Mutating a nanobody against FliW

The target was the bacterial flagellar assembly factor FliW: MSGNVRTVSTTRFGLLEVGDDAMVRFPKGIPAFEDHTEWAFVGEDDSPVKWLQSLKDGDVALPVCPPHLILPSYQAKLTADDLKIIEASSEDELGIMVVLTIPGNVAEMTANLRAPLIFNYIKQLGCQVILSNEEYSVRHRVFAPGVPEASPCGGGEGS

The starting nanobody, numbered sequentially along its chain, was: QVQLQESGGGLVQAGGSLRLSCTTSGFTLSNNVMSWFRQAPGEEREFVGAIAAIGGGTDYADSVKGRFTISRDNAKNTFYLQMNSLKTEDTAVYYCAKWEFRWEGNFDKEYIYWGQGTQVTVSS

Predicted complex (target, then binder):
């Protein structure tokens, strides 16, 4: 559907113009935002983090990224009921995003790997799914506490 | 254009070690999910391990944890798999893979680029 542009005043992005093709509808909303059914993706094309902006409330935007950028082995096992909410068919291309929590110290960023957002991009529908697999955390740490990849004393330090 | 070329495969006795290399070009190595897969004859391609694009963490299949180590040298555009304590079950063609997510206006589309593979044969 072309031709219509919606304008939304937002806290994070100022006055946002959203074309019909950038919108995604959540028929059941998102937990804590159950009455927010209309959202839009916002962000730079080359940024791995996008924002899912509520079109109902300009103060509400959720940072999201593909979970495979954080945990390459990630797999969401979806049920037939999950697929029905987003009207998935065998020809539909489905996407997956996880919601990030970005505290003041970015090194403490977490991702909700237990409850991904699943998207049918052809039909522009989304839903949040709670996975039954308990191995995935709702607060998965994005940056391992840890071991620096390189020594400041120079590359190739043997010990 | 993305190029991936594996090397370092060969014949090794069980208990031995090999290091595989994947020479890359056409992209920034440190900004991408990079992974190793393997395929034994008559089997589907199996995940071995990967390094994340965000956070830099590594993740391994259970069958290789503690024996295999993934690393990269961004200056040389080279991605590595160090394989220690090799078992005959590790015999396979090993593939380097680069994962790319492209924003298509309203979603990230996943693309996987594969190398040609390098044979590892572990004899008893």
């Amino acid at each position: 559907m072309s031709g219509n542009v919606r304008t939304v005043s937002t806290t994070r992005f100022g006055l946002l113009e959203v074309g019909d093709d950038a919108m995604v509808r959540f028929p059941k909303g998102i937990p804590a935002f159950e009455d927010h059914t209309e959202w839009a993706f916002v962000g730079e094309d080359d940024s791995p983090v996008k924002w899912l902006q509520s079109l109902k409330d300009g103060d509400v935007a959720l940072p999201v990224c593909p979970p495979h950028l954080i945990l390459p082995s990630y797999q969401a096992k979806l049920t037939a009921d999950d697929l029905k909410i987003i009207e998935a068919s065998s020809e539909d291309e489905l996407g997956i995003m996880v919601v990030l929590t970005i505290p003041g110290n970015v090194a403490e960023m977490t991702a909700n790997l237990r409850a991904p957002l699943i998207f049918n991009y052809i039909k522009q529908l989304g839903c949040q799914v709670i996975l039954s697999n308990e191995e995935y955390s709702v607060r998965h740490r994005v940056f391992a506490p840890g071991v620096p990849e390189a020594s400041p004393c120079g590359g190739g330090e043997g010990s | 254009q993305v190029q991936l070329q594996e090397s370092g495969g060969g014949l090794v006795q069980a208990g031995g070690s090999l290091r595989l290399s994947c020479t890359t070009s056409g992209f920034t190595l440190s900004n991408n999910v990079m992974s190793w897969f393997r395929q034994a004859p008559g089997e589907e391609r199996e995940f071995v391990g990967a390094i994340a694009a965000i956070g830099g963490g590594t993740d391994y299949a259970d069958s290789v944890k503690g024996r295999f180590t993934i690393s990269r040298d961004n200056a040389k555009n080279t991605f590595y798999l160090q394989m220690n304590s090799l078992k005959t079950e590790d015999t396979a063609v090993y593939y380097c893979a680069k994962w790319e997510f492209r924003w298509e206006g309203n979603f990230d589309k996943e693309y996987i680029y594969w190398g040609q593979g390098t044979q590892v044969t572990v004899s008893s």

All structures and effects on binding described here are a model's predictions, plausible but never measured.

The first mutant, F107G, removed the side chain of Phe107 in the nanobody's CDR3 loop, which had rested against target Tyr121. It scored far below the starting design, which remained the incumbent, the best design so far. No reliable binding pose emerged, perhaps because glycine both gave up the contact and loosened the loop.

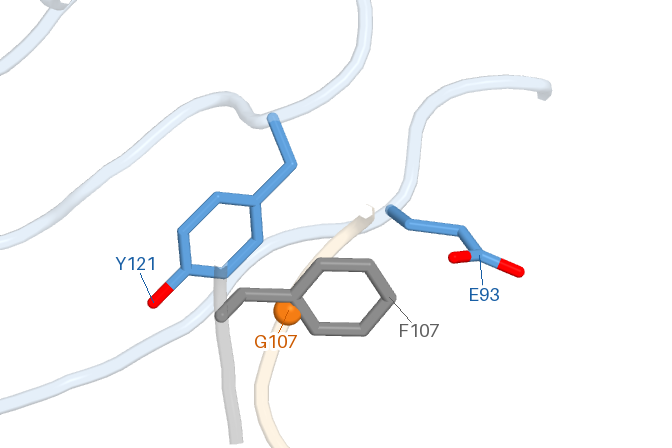
F107G is shown near target Glu93 and Tyr121, with the old side chain in gray, the new residue in orange and target residues in blue. In every panel, a dashed line is a polar contact in that particular model; the description keeps to bonds found in a majority of the models.

F101L changed CDR3's Phe101, whose ring lay against target Pro66, His68 and Leu69. The mutation was predicted to be harmful, and the nanobody could not be placed with confidence. Leucine is also hydrophobic, but it probably covered this patch less well than a flat ring.

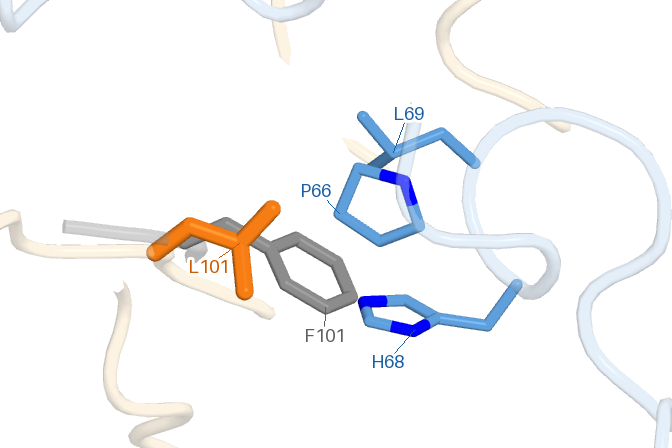
F101L is shown with target Pro66, His68 and Leu69.

F101W put a larger aromatic at the same site, beside the same target residues. It scored below the incumbent. The tryptophan kept target Pro66 but traded His68 and Leu69 for Ser47 and Pro48. As the nanobody shifted, its Phe107 gained target Phe41 and Phe119, while its Trp99 lost Pro72. The double ring may have been too bulky for the original arrangement.

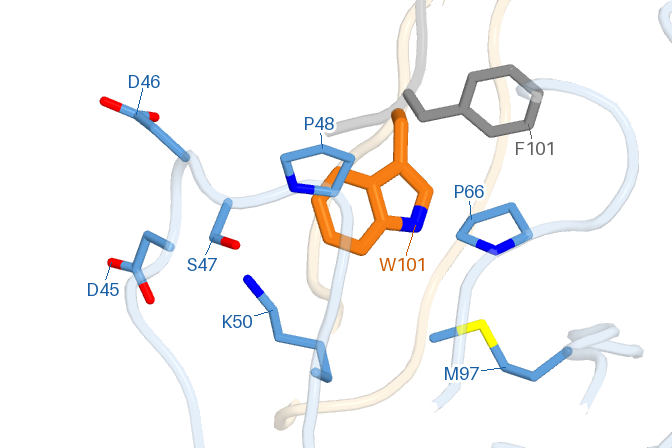
F101W appears among target residues including Ser47, Pro48 and Pro66.

K109Y replaced Lys109 in CDR3, which formed a salt bridge with target Glu93. This was expected to hurt binding, and it left the pose uncertain. A neutral tyrosine cannot supply the positive charge that presumably suited this acidic spot.

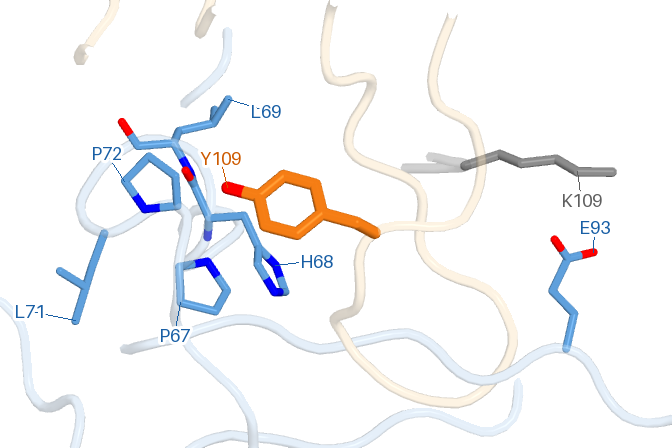
K109Y is overlaid on the incumbent's pose, near target His68, Pro72 and Glu93.

N106G stripped the side chain from CDR3's Asn106, a neighbor of target Tyr121. The mutant scored below the incumbent. In an altered pose, the glycine only grazed target Asp21 and Tyr121, suggesting that the asparagine had provided useful contact or restrained the loop.

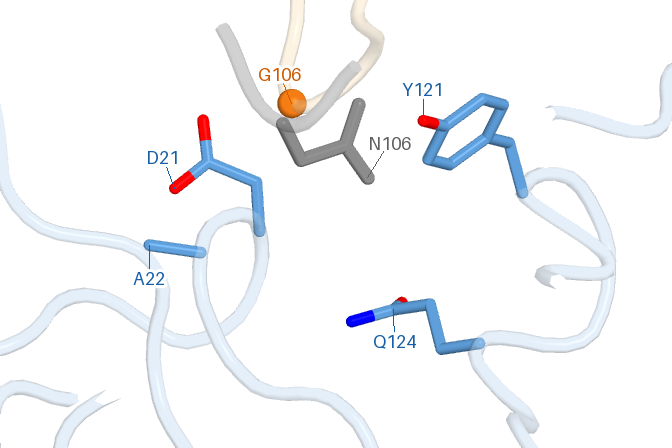
N106G is shown with target Asp21, Ala22, Tyr121 and Gln124.

W99F shrank Trp99 in CDR3, which touched target His68 and Pro72. The change was predicted to be harmful. Phenylalanine found no stable partner, the pose moved, and the nanobody's Asp108 lost target Pro66. The smaller ring probably could not reach the surface that tryptophan had covered.

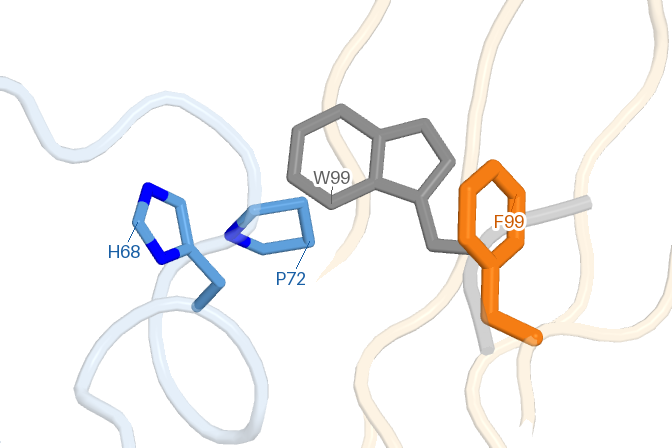
W99F is shown beside target His68 and Pro72.

F107R exchanged the CDR3 ring lying against target Tyr121 for a long, positively charged side chain. It scored above the starting design and became the incumbent. Arg107 kept the Tyr121 contact and added a salt bridge to target Glu93. The pose adjusted, bringing nanobody Asn106 against target Asp21 and Ala22 and taking nanobody Asp108 off Pro66. Arginine likely suited the site because it could lie along an aromatic ring while offering its charge to a nearby acid.

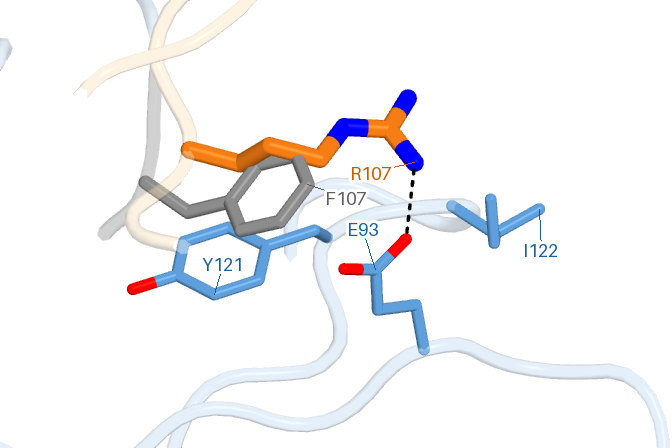
F107R is shown with target Glu93, Tyr121 and Ile122.

With Arg107 in place, I54N altered Ile54 in CDR2, which nestled against target Leu69, Ile70 and Val142 and shared a backbone hydrogen bond with Leu69. It was expected to hurt binding greatly, and no dependable pose was found. Although asparagine has the same backbone groups, its polar amide was probably a poor match for these hydrophobic neighbors.

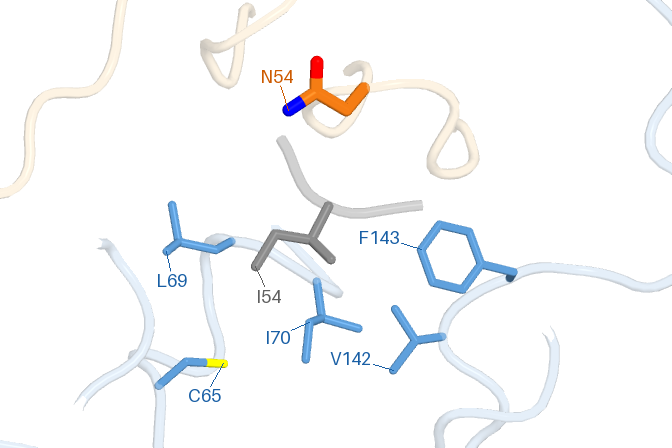
I54N is overlaid on the incumbent's pose, near target Leu69, Ile70 and Val142.

A50K+D59S changed two CDR2 residues: Ala50, which touched target Pro72, and Asp59, which hydrogen-bonded to the side chain and backbone of target Ser73. The pair scored far below the incumbent, without a convincing pose. Lysine may have crowded the proline, or serine may have been too short to keep the hydrogen bonds, but the effects could not be separated.

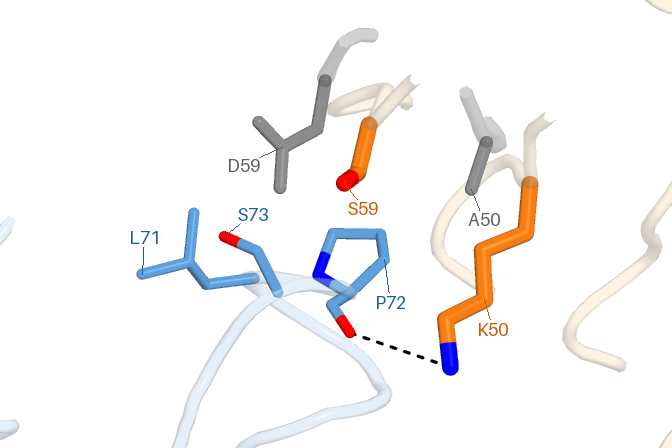
A50K+D59S is shown with target Leu71, Pro72 and Ser73.

N106E returned to CDR3's Asn106, which now hydrogen-bonded to target Asp21 and also touched Ala22. It was predicted to be very harmful. The model could not settle on a pose, possibly because the new negative charge was repelled by Asp21.

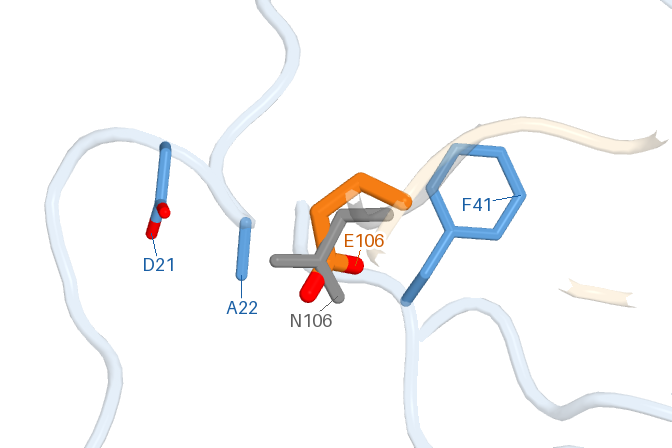
N106E appears with target Asp21, Ala22 and Phe41.

F101Y added a hydroxyl to the CDR3 ring that contacted target Pro66, His68 and Leu69. It was predicted to be harmless, scoring about level with the incumbent, and was not adopted. Tyrosine touched Pro66 and Leu69, and its similar shape probably explained why it was tolerated where leucine and tryptophan had not been.

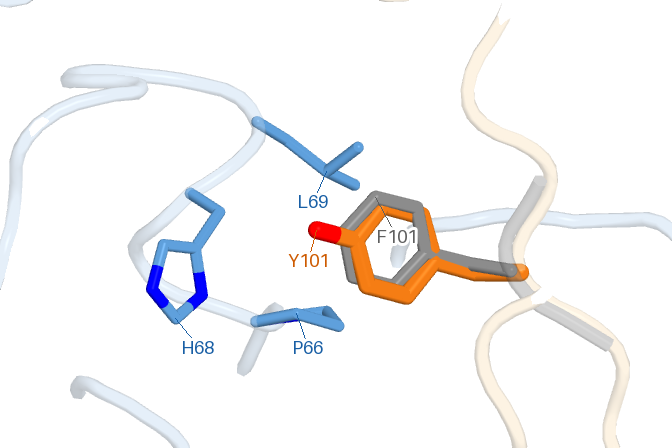
F101Y is shown with target Pro66, His68 and Leu69.

G55I placed a branched side chain at Gly55 in CDR2, which only brushed target Val142 and Phe143. The mutant scored far below the incumbent and had no trustworthy pose. Nearby hydrophobic residues do not guarantee a cavity to fill: there may have been no room, or the loop may have needed a backbone conformation that favors glycine.

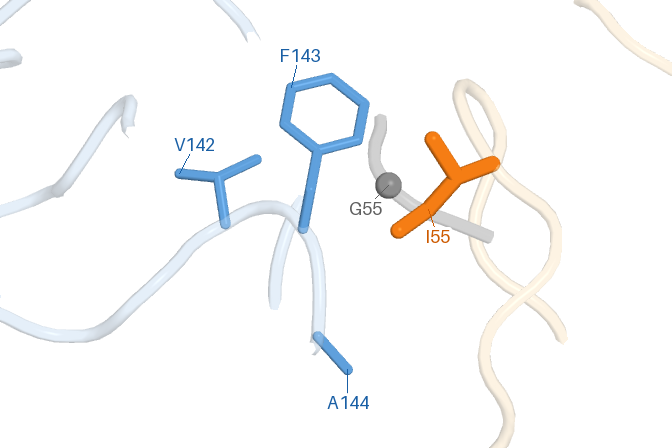
G55I is overlaid on the incumbent's pose, beside target Val142, Phe143 and Ala144.

W99F+D108F combined two CDR3 mutations, at Trp99, which touched target His68 and Pro72, and Asp108, which touched target Met97. Together they were predicted to be helpful, and both joined F107R in the incumbent. Phe99 again made no lasting contact, whereas Phe108 lay against target Pro48, Lys50, Pro66 and Met97. The pose shifted, and nanobody Asp59 reached target Leu71. A ring plausibly suited the largely nonpolar patch around Met97 better than a carboxylate did. Still, D108F was never tried alone, so the gain can be assigned only to the pair.

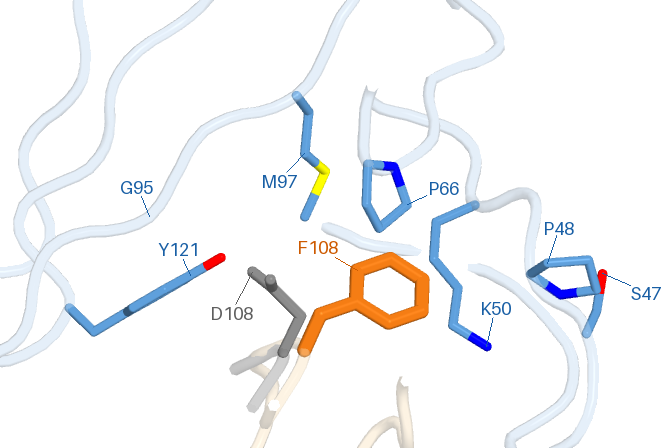
D108F is shown among target residues including Pro48, Lys50, Pro66 and Met97.

G55M gave CDR2's Gly55, still at the fringe of target Val142 and Phe143, a flexible, unbranched side chain. It was expected to hurt badly, and its placement was unreliable. Since methionine fared like isoleucine, the difficulty was probably added bulk or the loss of glycine itself, more than branching.

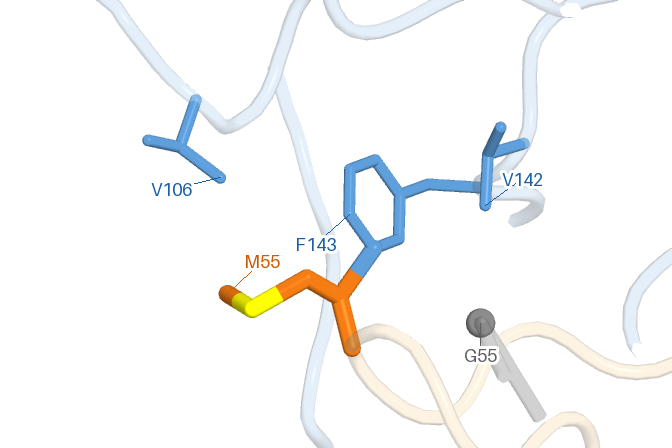
G55M appears with target Val106, Val142 and Phe143.

W103R+N106M replaced CDR3's Trp103, which spanned target Phe41, Asp45, Lys50 and Met97, and Asn106, which hydrogen-bonded to target Asp21 and touched Ala22. This mutant scored far below the incumbent. Arg103 formed a salt bridge with target Asp45, hydrogen-bonded to the Gly43 backbone and touched Lys50, while Met106 met target Ala22, Val24, Tyr121 and Gln124. The nanobody moved, and its Phe108 lost target Pro48. The new contacts apparently did not make up for the lost aromatic packing or hydrogen bonds, though either mutation could have been responsible.

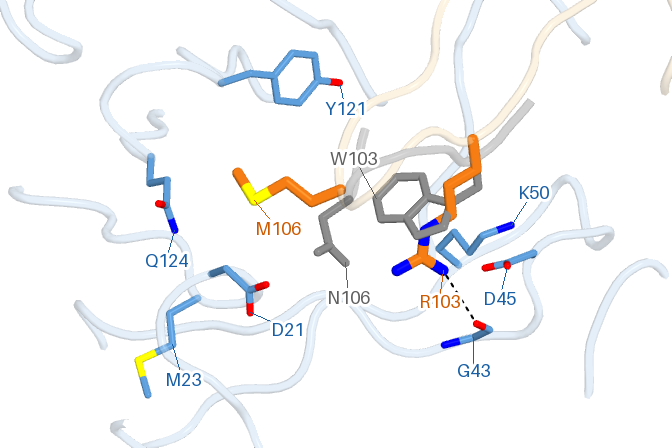
W103R+N106M is shown with target residues including Asp21, Gly43, Asp45, Lys50 and Tyr121.

F101Y was then made in the incumbent carrying Phe99, Arg107 and Phe108, where Phe101 still touched target Pro66, His68 and Leu69. This time it scored above the incumbent and was kept. Tyr101 retained only Leu69, and in the shifted pose nanobody Asn106 moved from target Asp21 and Ala22 to lie against Tyr121 and hydrogen-bond to its backbone. These contacts do not clearly explain the gain, but the contrast with the earlier F101Y mutant suggests that the mutation's value depended on the rest of CDR3.

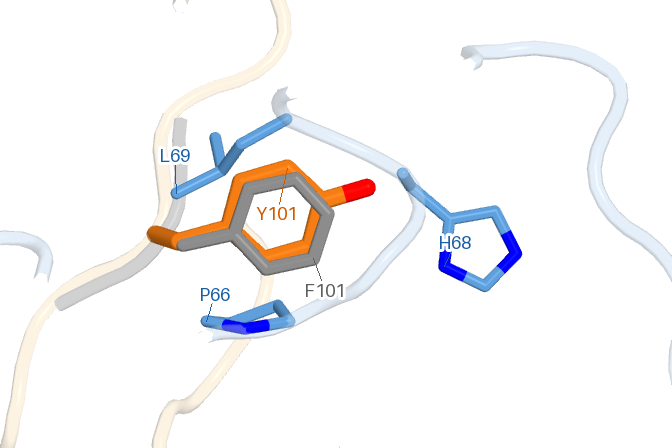
F101Y appears beside target Pro66, His68 and Leu69.

A52I+D59Y enlarged two CDR2 residues: Ala52, which sat against target Ile70 and Pro72, and Asp59, the hydrogen-bonding partner of target Ser73. The combination was predicted to be very harmful and yielded no clear pose. Crowding at position 52 and lost hydrogen bonds at position 59 were both plausible causes.

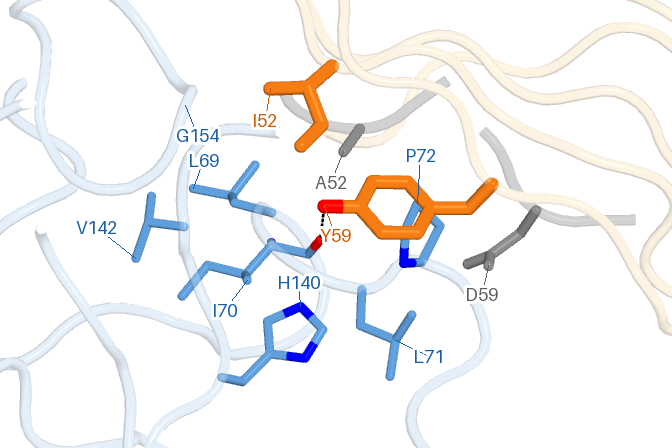
A52I+D59Y is shown with target residues including Ile70, Leu71 and Pro72.

A52W changed only Ala52, replacing the methyl group against target Ile70 and Pro72 with a double-ringed side chain. It scored far below the incumbent, and the binding pose was again uncertain. CDR2 probably approached the target too closely here to admit so large a residue.

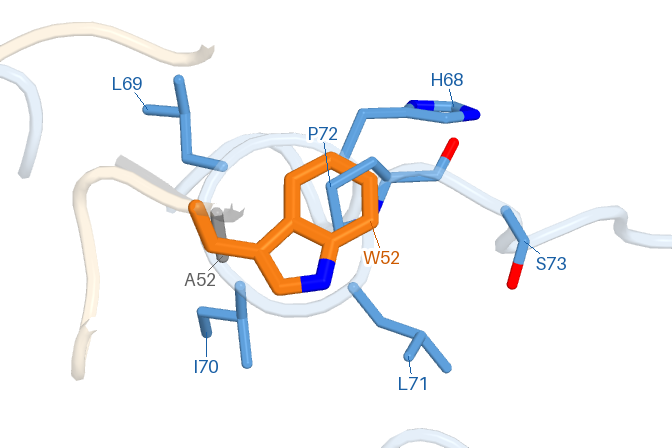
A52W is overlaid on the incumbent's pose, along target residues His68 to Ser73.

The best design overall carried W99F+F101Y+F107R+D108F and scored far above the start, with a confidently predicted interface. Its sequence was: QVQLQESGGGLVQAGGSLRLSCTTSGFTLSNNVMSWFRQAPGEEREFVGAIAAIGGGTDYADSVKGRFTISRDNAKNTFYLQMNSLKTEDTAVYYCAKFEYRWEGNRFKEYIYWGQGTQVTVSS

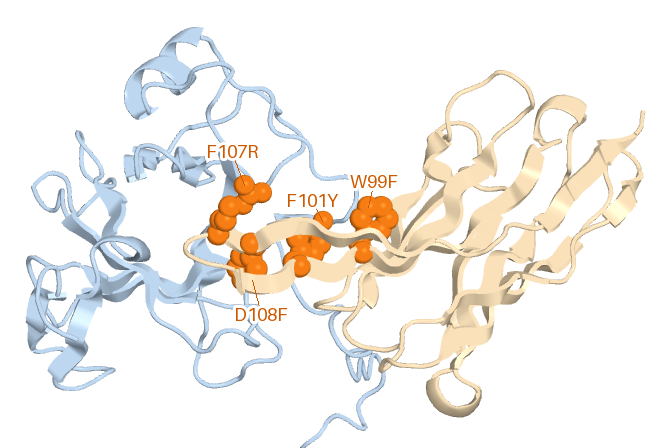
The whole final complex is shown with FliW in pale blue, the nanobody in pale orange and the side chains that differ from the start as orange spheres.

Against FliW, the predictions favored a compact CDR2 fitted closely to the target stretch from Leu69 to Ser73, with CDR1's Val33 alongside. On the nanobody, that meant small alanines at 50 and 52, backbone hydrogen bonds from Ala53 and Ile54 to target Leu69, a hydrophobic side chain at 54, glycine at 55, and Asp59 hydrogen-bonded to target Ser73. Every CDR2 mutant scored far lower, although positions 50 and 59 were changed only in pairs.

In CDR3, the predictions favored aromatic packing supported by well-placed polar groups. Position 101 preferred a single ring against target Leu69, with tyrosine ahead in the final context. Nanobody Trp103 and Phe108 covered the target surface formed by Phe41, Pro48, Lys50, Pro66 and Met97, while nanobody Asn106 and Arg107 met target Tyr121, the arginine also pairing with Glu93. Phe99 was favored only in company with Phe108, and Lys109 was better left in place than changed to tyrosine, although it was not among the final contacts. The changes to avoid, by these predictions, were added bulk in CDR2, a polar residue at 54, glycine at 106 or 107, and an acidic side chain near target Asp21.